# Substitutions in an antibody Fv directed at a RelE/ParE family toxin

The target was a type II toxin-antitoxin system RelE/ParE family toxin from Parabacteroides.

Target sequence: MAYQVKWMPNAQSQRKEILYYGLQAFGLNAARKMRESIIHMADLLERNPYMGMQEPLLSHYTYTYRSFVFHANYKLVYRVDEATYTIIVVAIWDTRREPKSLANDIDL

Starting Fv (VH and VL, each numbered sequentially): VH: QVQLQESGPGLVKPSETLSLTCSISGVSIDIFRWSWIRQSPGKGLEWIGYIYYSGNANYNPSLKSRLTISVDTSKNQFSLKITSVTAADTAVYYCASRYFFRFGAFAYWGQGTPVTVSS VL: EIVLTQSPATLSVSPGGRASLSCRASQSVSDYLSWYQQKPGQAPRLVIYGASNRITDISPRFSGSRSGTDFNLTISRMQSGDFAVYFCQQSYSLPLTFGQGTKLEIK

Modelled complex:
Amino acid sequence: MAYQVKWMPNAQSQRKEILYYGLQAFGLNAARKMRESIIHMADLLERNPYMGMQEPLLSHYTYTYRSFVFHANYKLVYRVDEATYTIIVVAIWDTRREPKSLANDIDL
Amino acid sequence: QVQLQESGPGLVKPSETLSLTCSISGVSIDIFRWSWIRQSPGKGLEWIGYIYYSGNANYNPSLKSRLTISVDTSKNQFSLKITSVTAADTAVYYCASRYFFRFGAFAYWGQGTPVTVSS
Amino acid sequence: EIVLTQSPATLSVSPGGRASLSCRASQSVSDYLSWYQQKPGQAPRLVIYGASNRITDISPRFSGSRSGTDFNLTISRMQSGDFAVYFCQQSYSLPLTFGQGTKLEIK
């Protein structure tokens, strides 16, 4: 079955900021590489919905959340909706941040 | 060029509701975390809360029971309400944008609007 | 709640001199510490983010550093526009908190 990636609103905001941040701080080449890494990882997830590890920081919620590191300091946090064949991305997360803060910035 | 501007009444009576709006230009409200910060002579700078354009908000626990932050995406604006105000709520109120990635710094600030709580 | 303790409360420096401002966090904030400059009647302005990164257009006379939970802002060759109040602010953990400020004034 073919899965599709969907970005929840907080994750959309975070994705848009990566392009804004990368361009402002490190120039066009760094912003392009970051965008391409995100696109590549979304493509991999569409083919391998369960490749991410279960996310321990979100283990107490109704949905099973998973995460996968796609860049030196960033991971995608997502869940799989089998009823709709959808991979629901809830965050792009800087792995250097306080772990408990993850739940504050996602659409649960 | 990102610009933020606070607006609202400068004088509020005790026990009433403080209500402020921040207008955003130069960027769509669907990026950053939009924040309220206040400053008083006695307590310095105090973070109030932030909100995503989706309506997902995080509040300072010290104010949470009296506090509402809201977003109006069609107007590119977000707002602050604090109920049951006292003299302790007298301050200059700033709206600000908070990066998600640049270590969470407050990048863009409004000019600030003074609010006095006085009977 | 993470408390940021700034010292000194007031620092007097001659024009052309060097200022060193301290901010100590009550627990680790990683590099999630920012410095803001505030002049009378103005909003705070971001100077340093991520402990040591200057924002665009900030003079290299401004330098931030971190050692554990101790953070420093150094300003060399002080100019008239550098005399202001400086705040540190942590973005590591909610609630977000500010130091009480250091007033940098002409000696």

All structures and outcomes were computed, and none was confirmed by experiment.

## Design 1: VH R102→W + F103→Y + Y108→Q

With these substitutions in place, the binder was predicted to underperform the starting design. VH W102 lay against target Y21 as the arginine had, and VH Y103 added a hydrogen bond to target R96. VH Q108, however, lost the tyrosine's hydrogen bond to target Y20, which may have outweighed that gain.

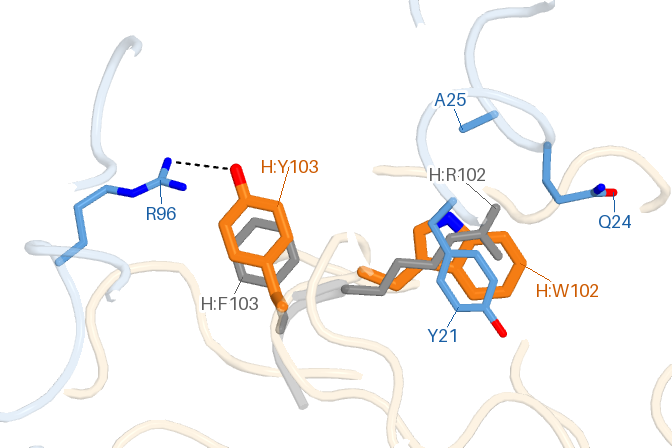
VH R102→W + F103→Y near target Y21, Q24, A25 and R96, with old side chains gray, new ones orange and target residues blue. Only one of the repeated predictions is pictured each time, with dashes for its possible hydrogen bonds; only those that persist from model to model count as bonds in the text.

## Design 2: VH N56→S + F100→G + VL Y92→N

The predicted binding call for this combination was essentially no change, so the starting design remained the current lead. Glycine gave up VH F100's packing against target Q14, W93 and D105, and VL N92 only grazed target R97 and E98. New contacts may have compensated: VH S56 hydrogen-bonded to target N10 instead of the I106 backbone, and VH R33 paired with target E17.

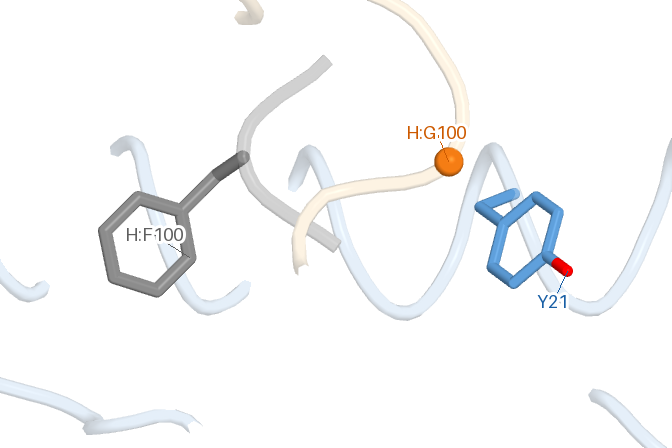
VH F100→G near target Y21, with the old binder superimposed on the new pose.

## Design 3: VL S30→H + Y32→F

Benchmarked against the current lead, this variant ranked higher for predicted binding and replaced it. VL F32 still lay against target R96 and R97 but lacked the hydroxyl that had bonded to D94, suggesting that this bond was dispensable. VL H30 made no lasting contact, so the contacts did not explain the gain.

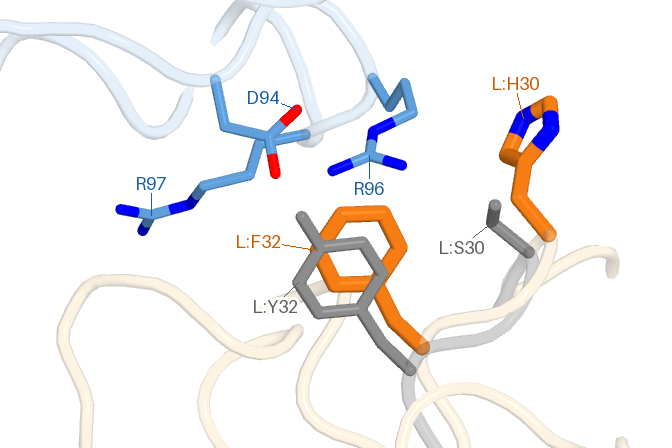
VL Y32→F + S30→H near target D94, R96 and R97.

## Design 4: VH Y52→F + Y53→R + VL F32→V

Bearing these substitutions, the binder was expected to bind far less strongly. It could not be placed confidently on the target, leaving its new contacts unknown. In the current lead, VH Y52 hydrogen-bonded to target Q14 and D105, which a phenylalanine side chain cannot do. The other replaced rings, VH Y53 and VL F32, had covered target P9/S13 and R96/R97, respectively.

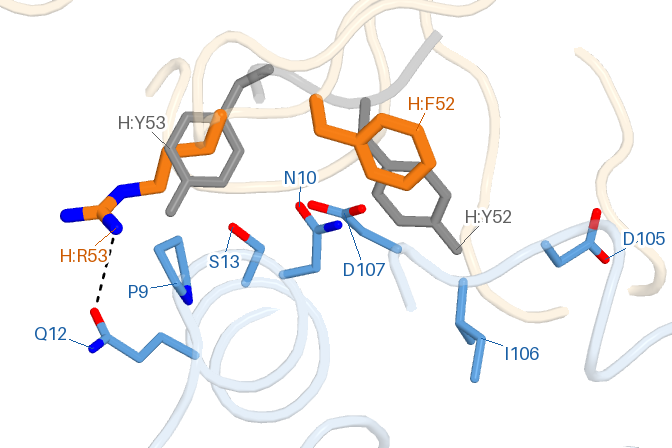
VH Y52→F + Y53→R near target P9, N10, S13 and D105.

## Design 5: VH Y53→S + Y99→H + R102→P + VL H30→N

Together, these substitutions boosted predicted binding, and the variant became the current lead. VL N30 gained a hydrogen bond to the target R96 backbone, while VH P102 preserved packing on target Y21. VH S53 relinquished target P9 and S13, and VH H99 scarcely reached E17, but VH R33 switched from target D105 to S13 and E17. No single substitution could be credited.

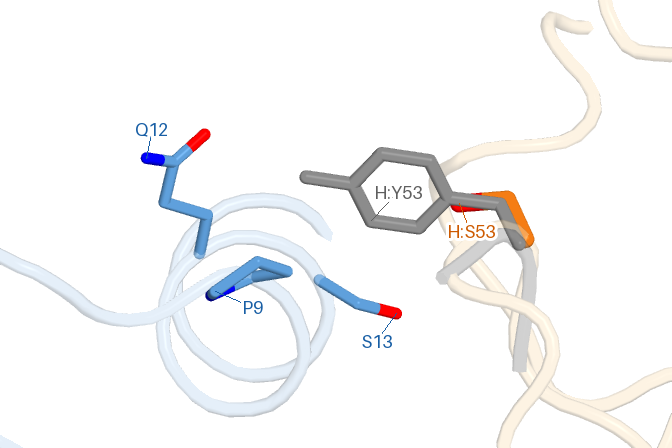
VH Y53→S near target P9, Q12 and S13.

## Design 6: VH V27→T + I31→Q + Y108→W + VL S93→V

In this variant, the modelled interaction was greatly weakened. VH I31 had rested against target K16, E17 and Y20, whereas glutamine reached only K16. VH W108 and VL V93 exchanged hydrogen bonds to target Y20 and E98, respectively, for packing alone. VH position 27 stayed out of contact, so the losses at the other three positions were likelier causes.

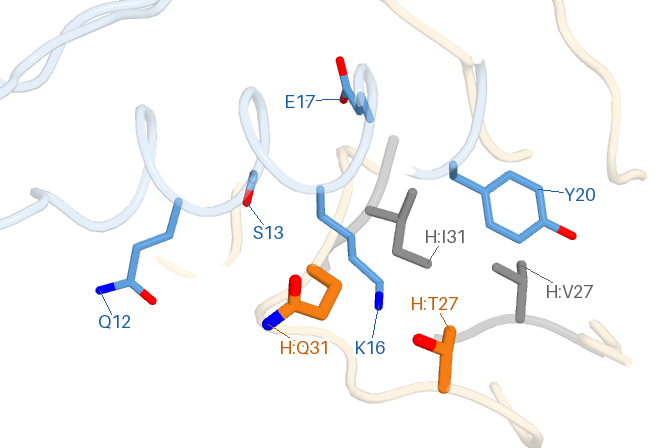
VH I31→Q + V27→T near target S13, K16, E17 and Y20.

## Design 7: VH Y52→N + VL F32→N + L94→F

With these changes in place, the binder was predicted to fall far below the current lead, and its pose shifted. The short VH N52 lost the tyrosine's packing and hydrogen bonds across target N10, S13, Q14 and D105. VL N32 traded ring packing for a bond to the target R96 backbone, and VL F94 met target S101, apparently too little to compensate.

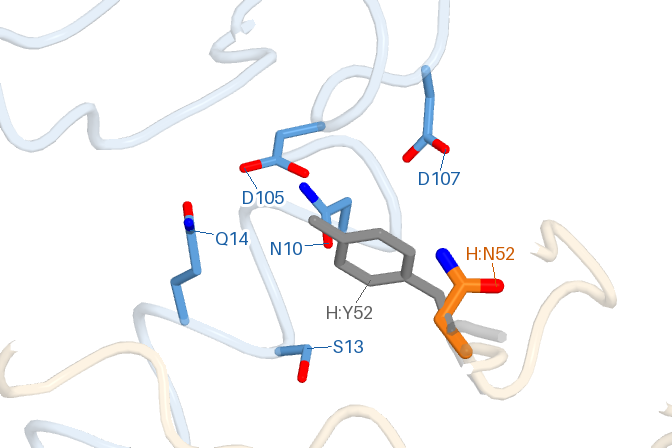
VH Y52→N near target N10, S13, Q14, D105 and D107.

## Design 8: VH Y50→K + P102→V + VL S93→Y

The computed binding call for this set was a large loss. VH K50 converted a hydrogen bond with target D105 into a salt bridge, but VH Y52 lost its bond to target Q14. VH V102 left target Y21, and VL Y93 lay against target E98 without serine's hydrogen bond. The added charge pair seemingly could not offset these losses.

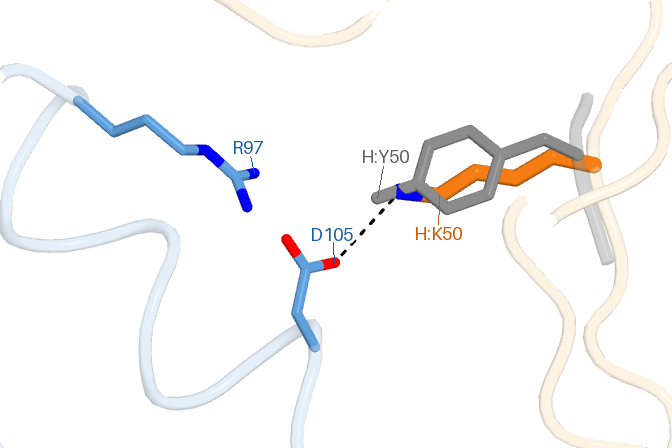
VH Y50→K near target R97 and D105.

## Design 9: VH Y52→S + VL F32→W

Benchmarked against the current lead, this pair ranked far lower for predicted binding. VL W32 extended its packing from target R96 and R97 to D94, but VH S52 made no lasting contact and the pose moved. Serine was probably too short to bridge target Q14 and D105 as tyrosine had.

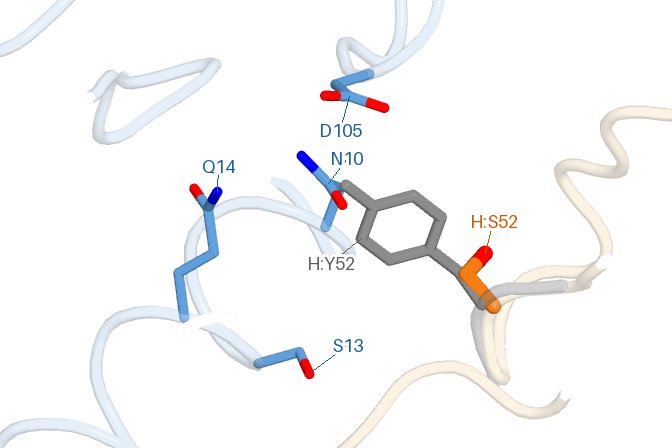
VH Y52→S near target N10, S13, Q14 and D105.

## Design 10: VH A105→K + VL V29→I + I55→A

Bearing these substitutions, the binder was expected to bind more strongly and became the current lead. None of the three positions steadily touched the target before or after. Elsewhere, VH R33 returned to target D105, VH F100 gained packing on target Q14, and VH R98 no longer sat beside the like-charged target R97. An indirect effect on loop conformation was plausible but unproven.

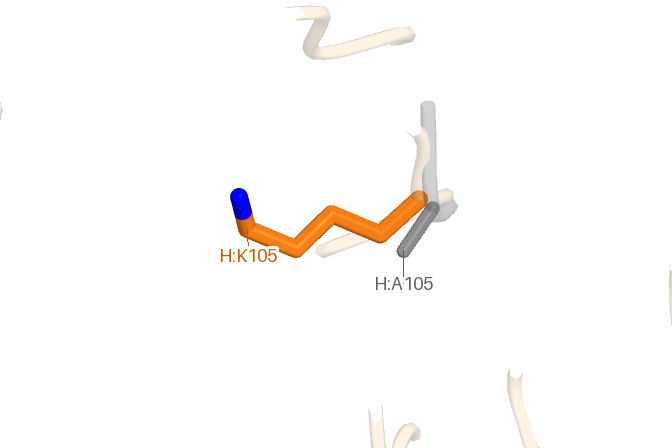
VH A105→K, with no target residue close enough to be drawn.

## Design 11: VH P102→A + VL F32→Y + Y92→N

These substitutions sharply reduced predicted binding. VH A102 still touched target Y21, and VL Y32 restored the hydrogen bond to target D94. VL N92 lost the ring packing on target R97 and E98, and VH Y52 lost its bond to target D105. Because VL Y92→N had been tolerated in design 2, its cost, if any, probably depended on context.

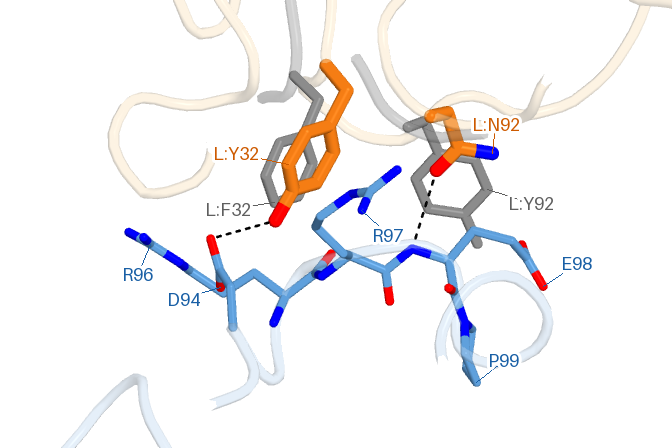
VL Y92→N + F32→Y near target D94, R96, R97 and E98.

## Design 12: VH Y52→T + S54→D + VL Y92→H

In this variant, the modelled interaction was much weaker. VL H92 retained the tyrosine's contacts with target R97 and E98 and added a bond to the E98 backbone. The damage more likely lay in VH, where T52 only brushed target N10 and D54 lacked serine's hydrogen bond to that residue.

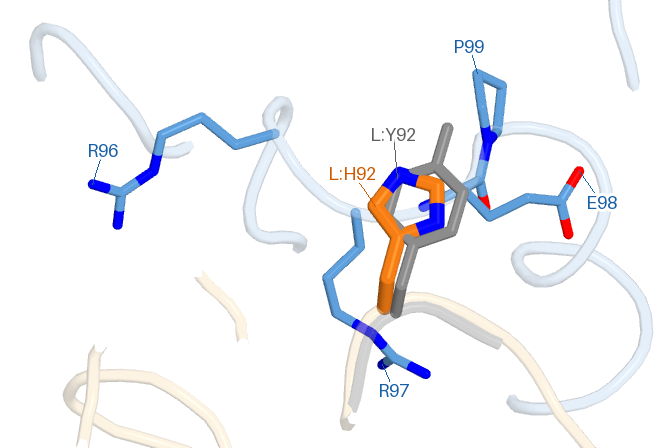
VL Y92→H near target R96, R97, E98 and P99.

## Design 13: VH N56→L + P102→D + VL S91→D

With this trio in place, the binder was predicted to trail the current lead. VH L56 gained packing on target N10, D105 and I106, and VH D102 exchanged target Y21 for a salt bridge with R96. Lost hydrogen bonds, from VL position 91 to target R97 and from VH S54 to target N10, may have cost more.

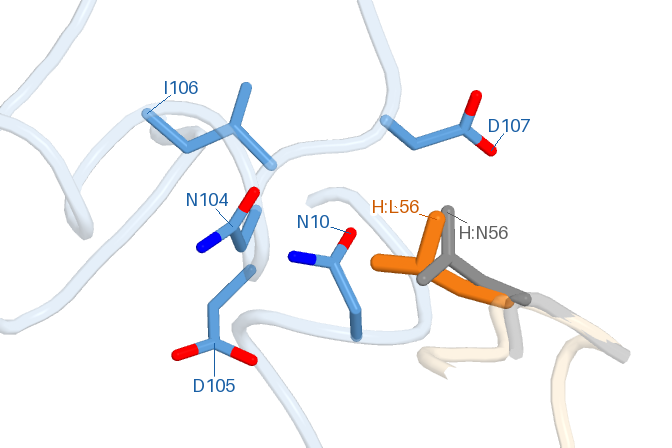
VH N56→L near target N10, N104, D105, I106 and D107.

## Design 14: VH D30→N + F100→N + VL Y92→F

The predicted binding call here was a loss. VL F92 kept the tyrosine's contacts, but neutral VH N30 could not form the salt bridge to target K16. VH N100 retained a backbone bond to target E17 while losing its packing on Q14, E17, I18 and I92. Since glycine had been tolerated there in design 2, that lost packing was not clearly responsible.

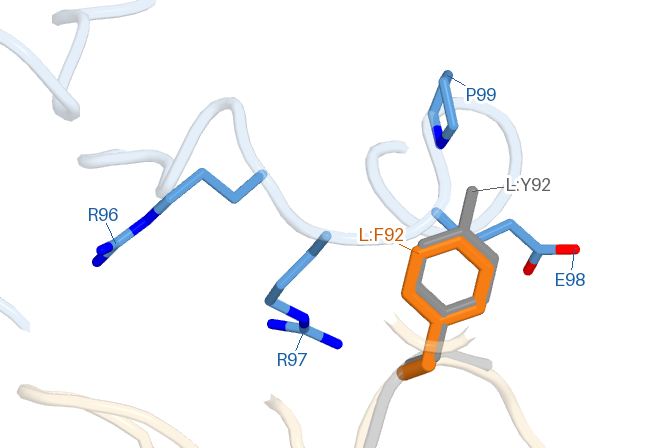
VL Y92→F near target R96, R97, E98 and P99.

## Design 15: VH I31→V + S54→D + VL F32→M + L94→Y

Benchmarked against the current lead, this variant ranked lower for predicted binding. VL Y94 added hydrogen bonds to target R97 and D105, but VL M32 lost target D94 and the smaller VH V31 held only target Y20. VH D54 gave up the bond to target N10 and sat near target D107, where like charges probably repelled.

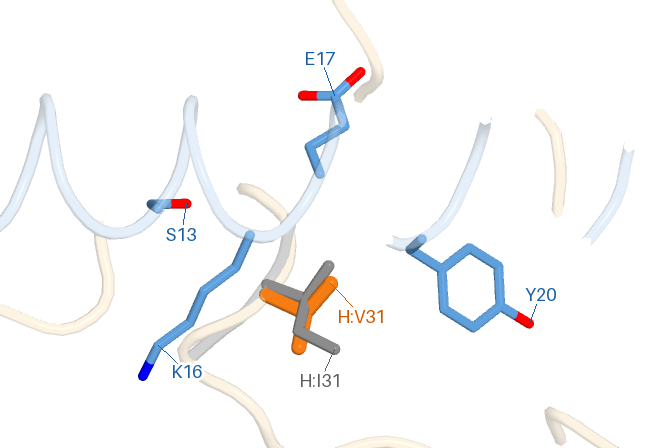
VH I31→V near target S13, K16, E17 and Y20.

## The overall best design

Design 10 ranked far above the start for predicted binding, with a confidently modelled interface. It carried VH Y53→S + Y99→H + R102→P + A105→K and VL V29→I + S30→N + Y32→F + I55→A.

Final sequence: VH: QVQLQESGPGLVKPSETLSLTCSISGVSIDIFRWSWIRQSPGKGLEWIGYIYSSGNANYNPSLKSRLTISVDTSKNQFSLKITSVTAADTAVYYCASRHFFPFGKFAYWGQGTPVTVSS VL: EIVLTQSPATLSVSPGGRASLSCRASQSINDFLSWYQQKPGQAPRLVIYGASNRATDISPRFSGSRSGTDFNLTISRMQSGDFAVYFCQQSYSLPLTFGQGTKLEIK

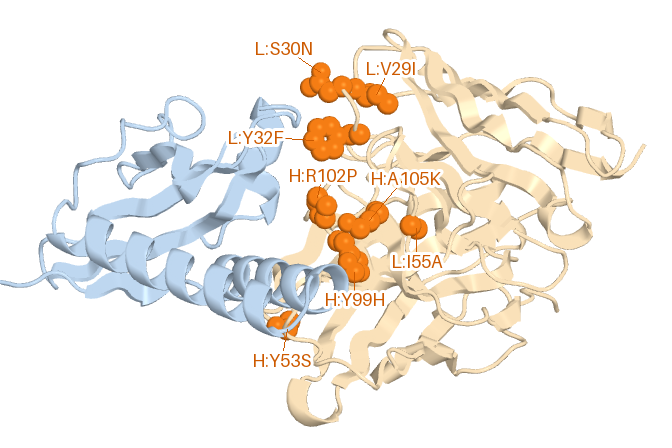
The final complex, with the target pale blue, the binder pale orange and side chains differing from the start as orange spheres.

## What the predictions favored

The most consistent preference was tyrosine at VH 52, packing on target N10 and S13 while hydrogen-bonding to Q14 and D105. Every design replacing it fared far worse, although each also carried other substitutions.

Along the target helix bearing K16, E17, Y20 and Y21, the predictions favored an acid at VH 30, isoleucine at VH 31, proline at VH 102 and a hydrogen-bonding tyrosine at VH 108. VH F100 and F101 supplied aromatic packing around target I18, though F100 was replaceable in one context. At target D94 and the R96–E98 loop, the favored arrangement combined rings at VL 32 and 92, phenylalanine and tyrosine respectively, with asparagine at VL 30 bonding to the backbone.

The predictions argued against shortening VH 31 or 52, placing an acid at VH 54 near target D107, and trading established hydrogen bonds for packing or a new salt bridge. Because substitutions were always tested in groups, each of these preferences remained an inference.